Variants of a nanobody directed at an anti-sigma factor antagonist

The target was an anti-sigma factor antagonist with the sequence: MNINLDLEIIDDQLSKKLLLSGEIDAYTAPKLKEALLPLTKETGKEVIVDLENVKYMDSTGLGVFISALKSSKEHNSSFKLINLQERVERLFKITSLDKIMTIENSLRGGNK

The starting nanobody, numbered sequentially along its chain like the target, was: EVQLLESGGGLVQPGGSLRLSCAASGFNFSDDLIYWVRQAPGKGPEWVSTISGDEGLPYYADSVKGRFTISRDNSKNTLYLQMNSLRAEDTAVYYCAKLLYDDGLDLSEYRGQGTLVTVSS

All structures and binding effects described here, however plausible, were computed rather than measured.

The first variant introduced Leu57Ile/Leu107Tyr, and its predicted hold on the target was tighter. In CDR2, Ile57 kept the leucine's packing against target Ile66 and Lys70 and added Ser67. In CDR3, Leu107 had packed against target Leu91 and Ile94, with a backbone hydrogen bond to Arg90. Tyr107 instead lay against target Tyr56, Arg87 and Leu91 and hydrogen-bonded to the Met57 backbone, as suits a ring with a polar tip. Either mutation could have supplied the gain, and this variant became the parent.

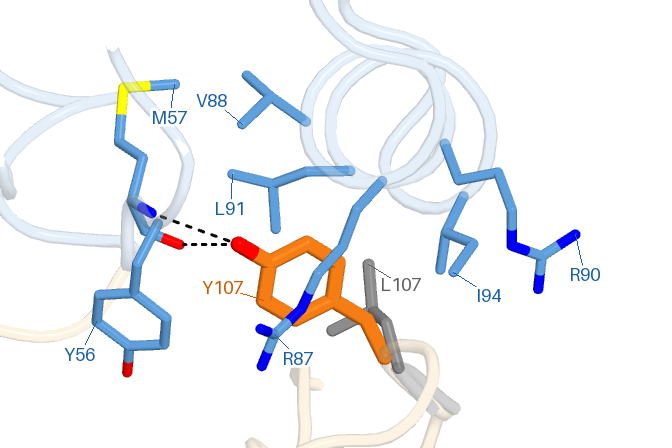
Leu107Tyr, with the old side chain in gray, the new in orange, and target residues including Tyr56, Met57, Arg87 and Leu91 in blue. Each close-up shows one of several predicted models, with close polar atoms joined by dashes; the text follows the consensus of the predictions, so the two can differ.

Given Asp102Ile/Gly104Pro/Asp106Asn in CDR3, the binder was expected to bind about as before. Binder positions 102 and 104 had only grazed target Arg87, but Asn106 gave up a salt bridge to target Arg90, and binder Leu105 lost its backbone hydrogen bond to target Arg87. These polar contacts appeared dispensable. The parent was retained.

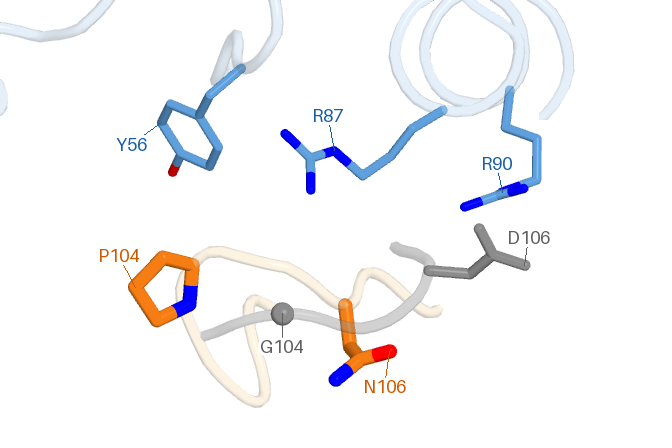
Asp106Asn and Gly104Pro beside target Tyr56, Arg87 and Arg90.

Carrying Leu99Trp/Tyr107Arg, the binder was predicted to bind far worse than the parent. Leu99 in CDR3 had rested on target Leu91, Ile94 and Thr95, and the variant could not be placed reliably. Tryptophan may have been too bulky for that helical patch, and arginine may have been repelled by target Arg87. Neither was kept.

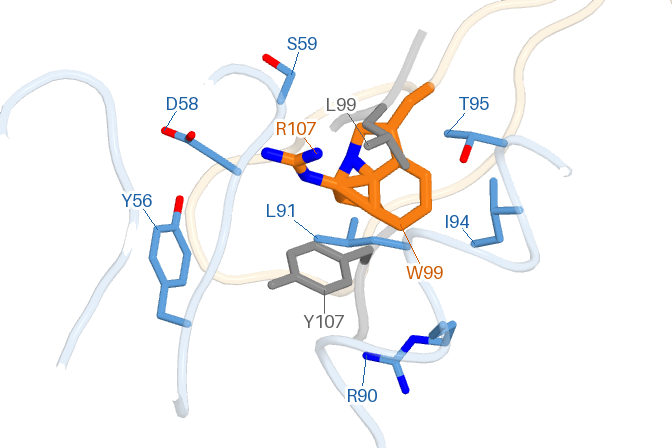
Leu99Trp and Tyr107Arg with target Tyr56, Arg90, Leu91, Ile94 and Thr95.

The next change was Ile57Arg/Leu105Lys, and the modelled hold was far looser. In the parent, Ile57 lay against target Ile66, Ser67 and Lys70, while the Leu105 backbone bonded to target Arg87. No dependable complex emerged, so repulsion between the new positive charges and target Lys70 and Arg87 remained a conjecture. The variant was discarded.

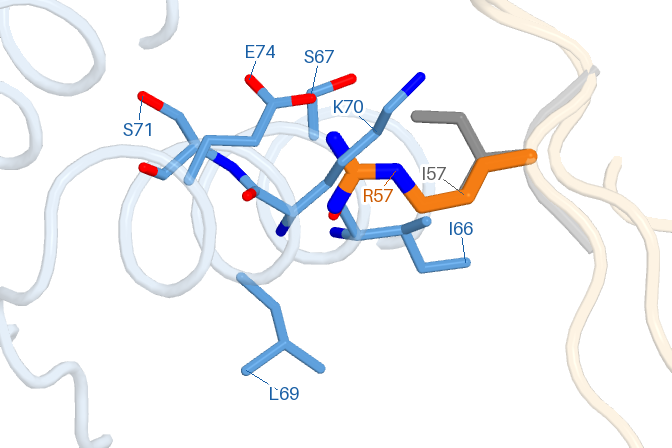
Ile57Arg, overlaid on the parent's pose, near target Ile66, Ser67 and Lys70.

With Tyr59Phe/Leu99His/Tyr107Glu, the binder was expected to bind much more weakly, and the parent stood. Tyr59 in CDR2 had packed against target Ile66, Leu69 and Ile100, and phenylalanine removed only its hydroxyl. The other mutations put polar side chains at two positions that had touched target Leu91. Histidine on that largely nonpolar patch was a plausible liability, although the variant's binding geometry was unresolved.

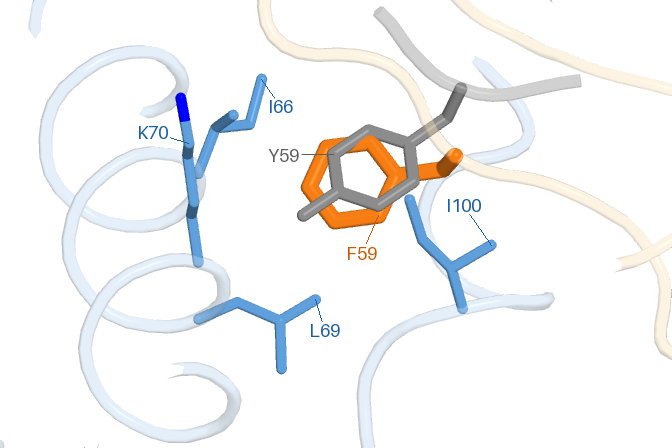
Tyr59Phe with target Ile66, Leu69, Lys70 and Ile100.

Bearing Leu99Asn/Ser108Thr in CDR3, the binder was computed to bind far worse than the parent and was set aside. Asn99 only brushed target Leu91, Ile94 and Thr95, and Thr108 lost a marginal contact with target Ile94. Binder Tyr101 also shifted from target Asp58 to Tyr56 and lost its hydrogen bond to the target Ser59 backbone. Since asparagine is close to leucine in size, the result suggested that position 99 needed nonpolar character.

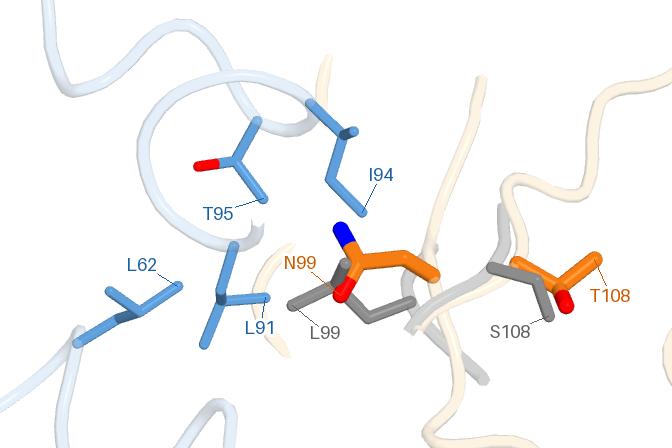
Leu99Asn and Ser108Thr with target Leu62, Leu91, Ile94 and Thr95.

The mutations Asp31Ile/Tyr107Glu tightened the predicted hold. Glu107 gave up the tyrosine's contacts with target Tyr56 and Met57, but still packed against Arg87 and Leu91 and formed a salt bridge with Arg87. In CDR1, Ile31 skimmed target Ser59 and Thr60 just as the aspartate had. Binder Leu33 lost contact with target Leu62, and binder Leu105 its bond to target Arg87. The new charge pair may have outweighed these losses, or removing the charge at position 31 may have helped. This variant became the parent, which also argued against Glu107 alone having spoiled Tyr59Phe/Leu99His/Tyr107Glu.

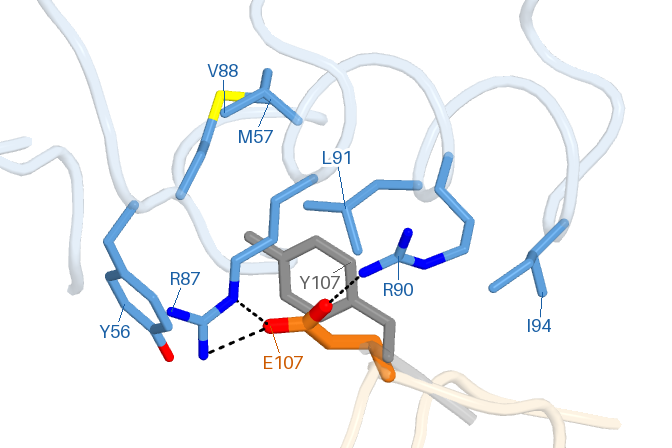
Tyr107Glu among target Tyr56, Met57, Arg87 and Leu91.

Once given Leu33Gly/Tyr59His, the binder was predicted to bind far less well. Leu33 in CDR1 had touched target Thr95, and Tyr59 had covered target Ile66, Leu69 and Ile100. Both mutations reduced the nonpolar surface on offer, which may explain why no convincing arrangement was found. Neither was carried forward.

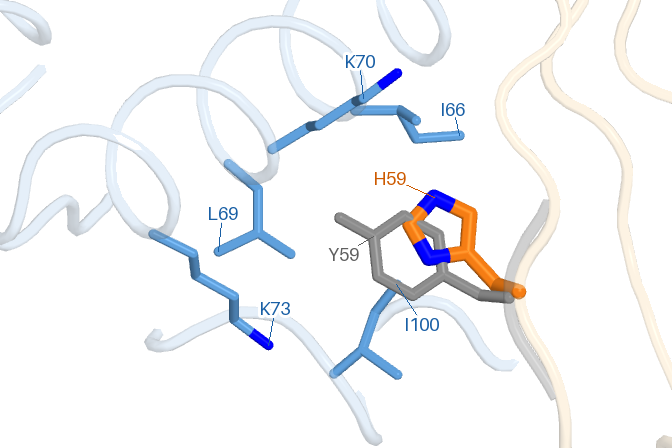
Tyr59His, overlaid on the parent's pose, near target Ile66, Leu69 and Ile100.

Carrying Leu99Ile/Glu109Leu in CDR3, the binder fell far below the parent in predicted binding and was dropped. Ile99 held on to target Leu91 and Thr95 but lost Ile94, which binder position 109 only grazed before and after. Binder Leu33 regained target Leu62, and binder Asp54 formed a salt bridge with target Lys33. These modest shifts did not explain so large a decline.

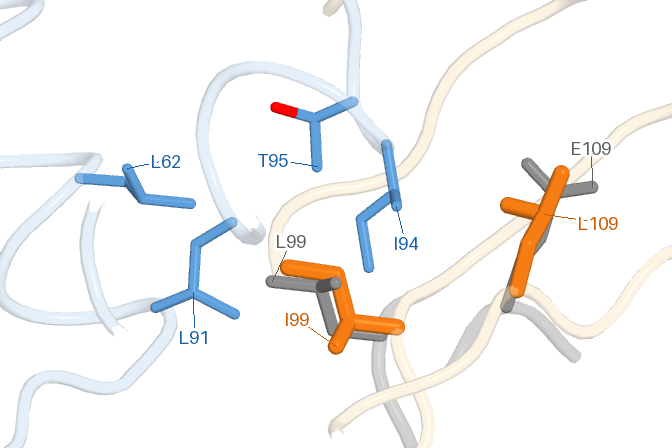
Leu99Ile and Glu109Leu with target Leu62, Leu91, Ile94 and Thr95.

Another variant combined Ser52Arg/Asp106Glu, and its computed hold was far looser. Ser52 in CDR2 had sat against target Ile66, and Asp106 against target Arg90. The variant gave no trustworthy structure, but crowding by a long, charged arginine seemed a likelier cause than the exchange of one acid for another. The parent was unchanged.

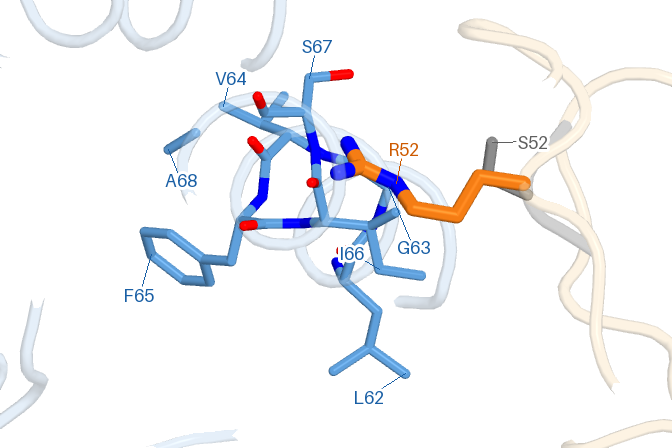
Ser52Arg, overlaid on the parent's pose, near target Leu62, Gly63, Ile66 and Ser67.

Given Leu33Asn/Ile57Gln/Leu99Tyr, the binder was expected to bind much worse and was not pursued. Three aliphatic side chains, which together had contacted target residues including Ile66, Leu91, Ile94 and Thr95, became more polar or bulkier. The complex could not be modelled with confidence, so the loss of close hydrophobic packing was only an inference.

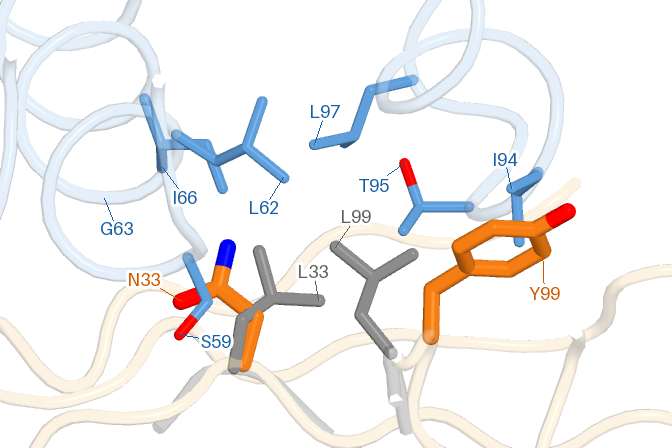
Leu99Tyr and Leu33Asn, overlaid on the parent's pose, near target Leu62, Ile94, Thr95 and Leu97.

With Glu55Asp/Tyr59Leu/Tyr101Phe, the binder was predicted to bind like the parent, which was kept. Asp55 in CDR2 preserved the salt bridge to target Lys33 and the hydrogen bond to Ser67. Leu59 still met target Ile66 and Ile100, though not Leu69. Phe101 in CDR3 lost the hydrogen bond to the target Ser59 backbone but packed against Asp58, Ser59 and Leu91. Binder Leu33 and Asp54 also gained contacts with target Leu62 and Lys33, respectively. Conserving charge and nonpolar bulk apparently sufficed.

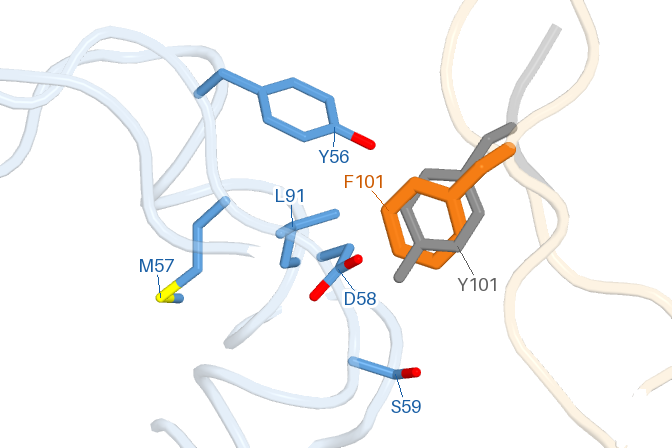
Tyr101Phe with target Tyr56, Asp58, Ser59 and Leu91.

The change Asp32Glu/Leu99Val/Glu107Tyr gave a tighter modelled hold. Glu32 in CDR1 kept the aspartate's hydrogen bond to target Ser59, while Val99 touched only Leu91 of the leucine's target partners. Tyr107 traded the salt bridge for its former contacts with target Tyr56 and Met57. Target Ser59 gained hydrogen bonds from binder Tyr101 and the backbone of binder Leu33, which also packed against target Leu62 again. The smaller valine may have let neighbouring loops settle closer, but no mutation was tested alone. This variant became the parent.

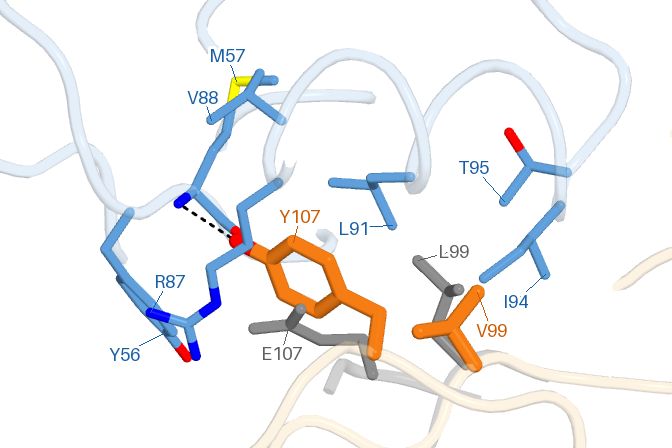
Glu107Tyr and Leu99Val with target Tyr56, Met57, Arg87, Leu91 and Ile94.

On receiving Asp54Gly/Asp103Pro, the binder was expected to bind much as it had. Neither aspartate had a stable contact in the parent. Pro103 in CDR3 gained packing against target Tyr56 and a backbone hydrogen bond to Arg87, but binder Glu32 lost its bond to target Ser59 and binder Asp106 its packing against target Arg90. Gains and losses perhaps cancelled, and the parent stayed.

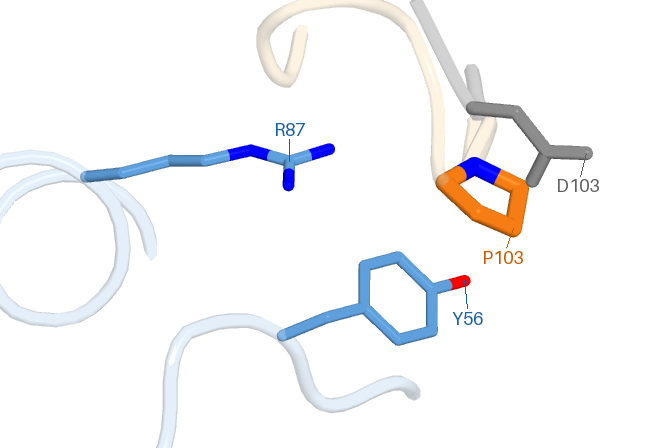
Asp103Pro beside target Tyr56 and Arg87.

Carrying Ile31Thr/Asp102Gly, the binder roughly matched the parent in predicted binding and did not replace it. Ile31 had packed against target Thr60, whereas Thr31 merely brushed target Ser59, and Gly102 lost a backbone hydrogen bond to target Arg87. Binder Glu32 and Tyr101 each lost a bond to target Ser59, and binder Asp106 its packing against target Arg90. The contacts did not explain why this cost so little.

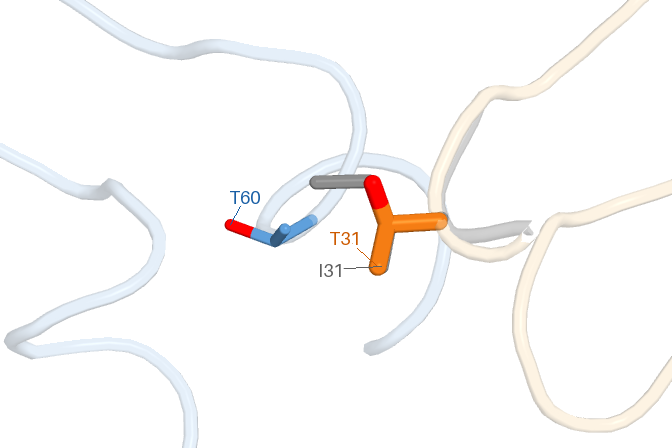
Ile31Thr beside target Thr60.

The pair Tyr35Phe/Ser52Gly loosened the predicted hold. Phe35 in CDR1 still packed against target Thr95 but, lacking a hydroxyl, lost the hydrogen bond to the target Ile94 backbone. Gly52 scarcely reached target Ile66, on which the serine had rested. Either loss could have been responsible, and the parent was retained.

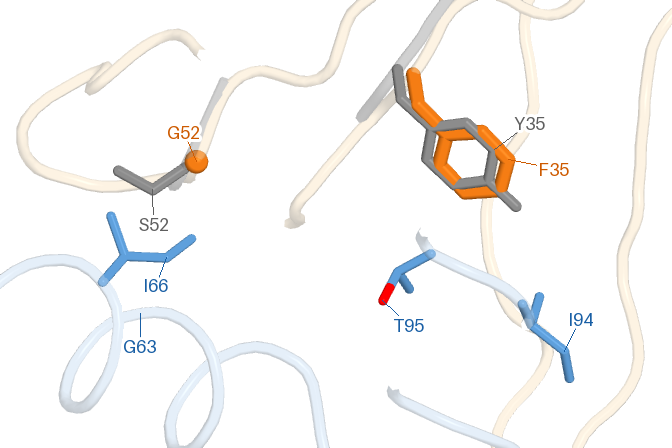
Tyr35Phe and Ser52Gly with target Gly63, Ile66, Ile94 and Thr95.

Given Asp103Glu/Asp106Ile, the binder was expected to bind about equally well, and the parent remained. Position 103 made no lasting contact with either side chain. Ile106 gave up the packing and salt bridge with target Arg90 and only grazed Arg87, again suggesting that this charge pair contributed little.

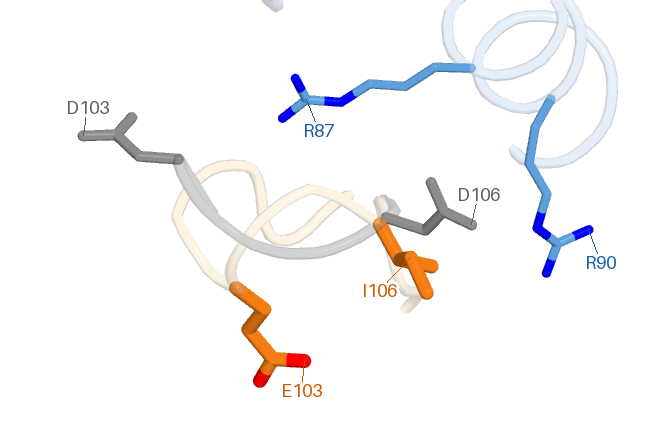
Asp106Ile and Asp103Glu beside target Arg87 and Arg90.

The best design overall therefore differed from the start by Asp31Ile/Asp32Glu/Leu57Ile/Leu99Val/Leu107Tyr. It was predicted to bind far better than the starting nanobody, through a confidently modelled interface.

Its sequence was: EVQLLESGGGLVQPGGSLRLSCAASGFNFSIELIYWVRQAPGKGPEWVSTISGDEGIPYYADSVKGRFTISRDNSKNTLYLQMNSLRAEDTAVYYCAKVLYDDGLDYSEYRGQGTLVTVSS

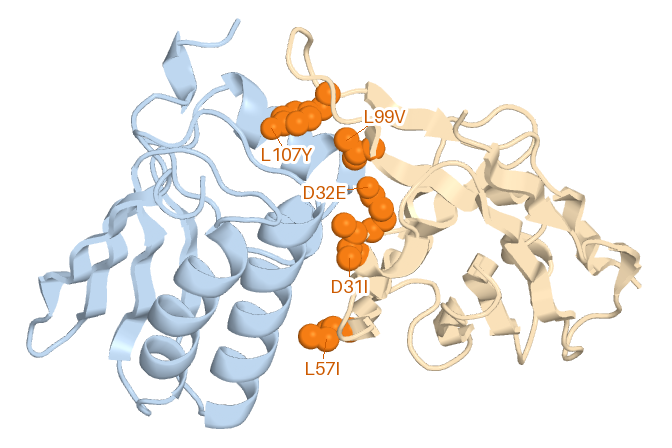
The whole final complex, with the target in pale blue, the binder in pale orange and the side chains that differ from the start as orange spheres.

Although mutations were always tested in groups, the predictions favored close nonpolar packing on the target's helices. Binder Leu33 covered target Leu62, Thr95 and Leu97, binder Ile57 and Tyr59 met target Ile66, and the unvaried framework residue Trp47 lay against target Ser96 and Lys99. Leucine was also tolerated at binder position 59. At binder position 99, facing target Leu91, valine or leucine was favored, whereas variants with aromatic or polar residues, and even one with isoleucine, fared far worse. Binder position 107 accepted either a tyrosine reaching the target Met57 backbone or a glutamate pairing with target Arg87.

Around this core, the predictions favored keeping binder Tyr35 and the small Ser52, and were consistent with either acid at position 55 opposite target Lys33 and with tyrosine or phenylalanine at position 101 near target Ser59. Binder positions 102 to 104 and 106 tolerated varied chemistry. The models disfavored variants that stripped nonpolar side chains from binder positions 33, 57 and 59, enlarged position 52 or 99, or placed positive charges near target Lys70 and Arg87.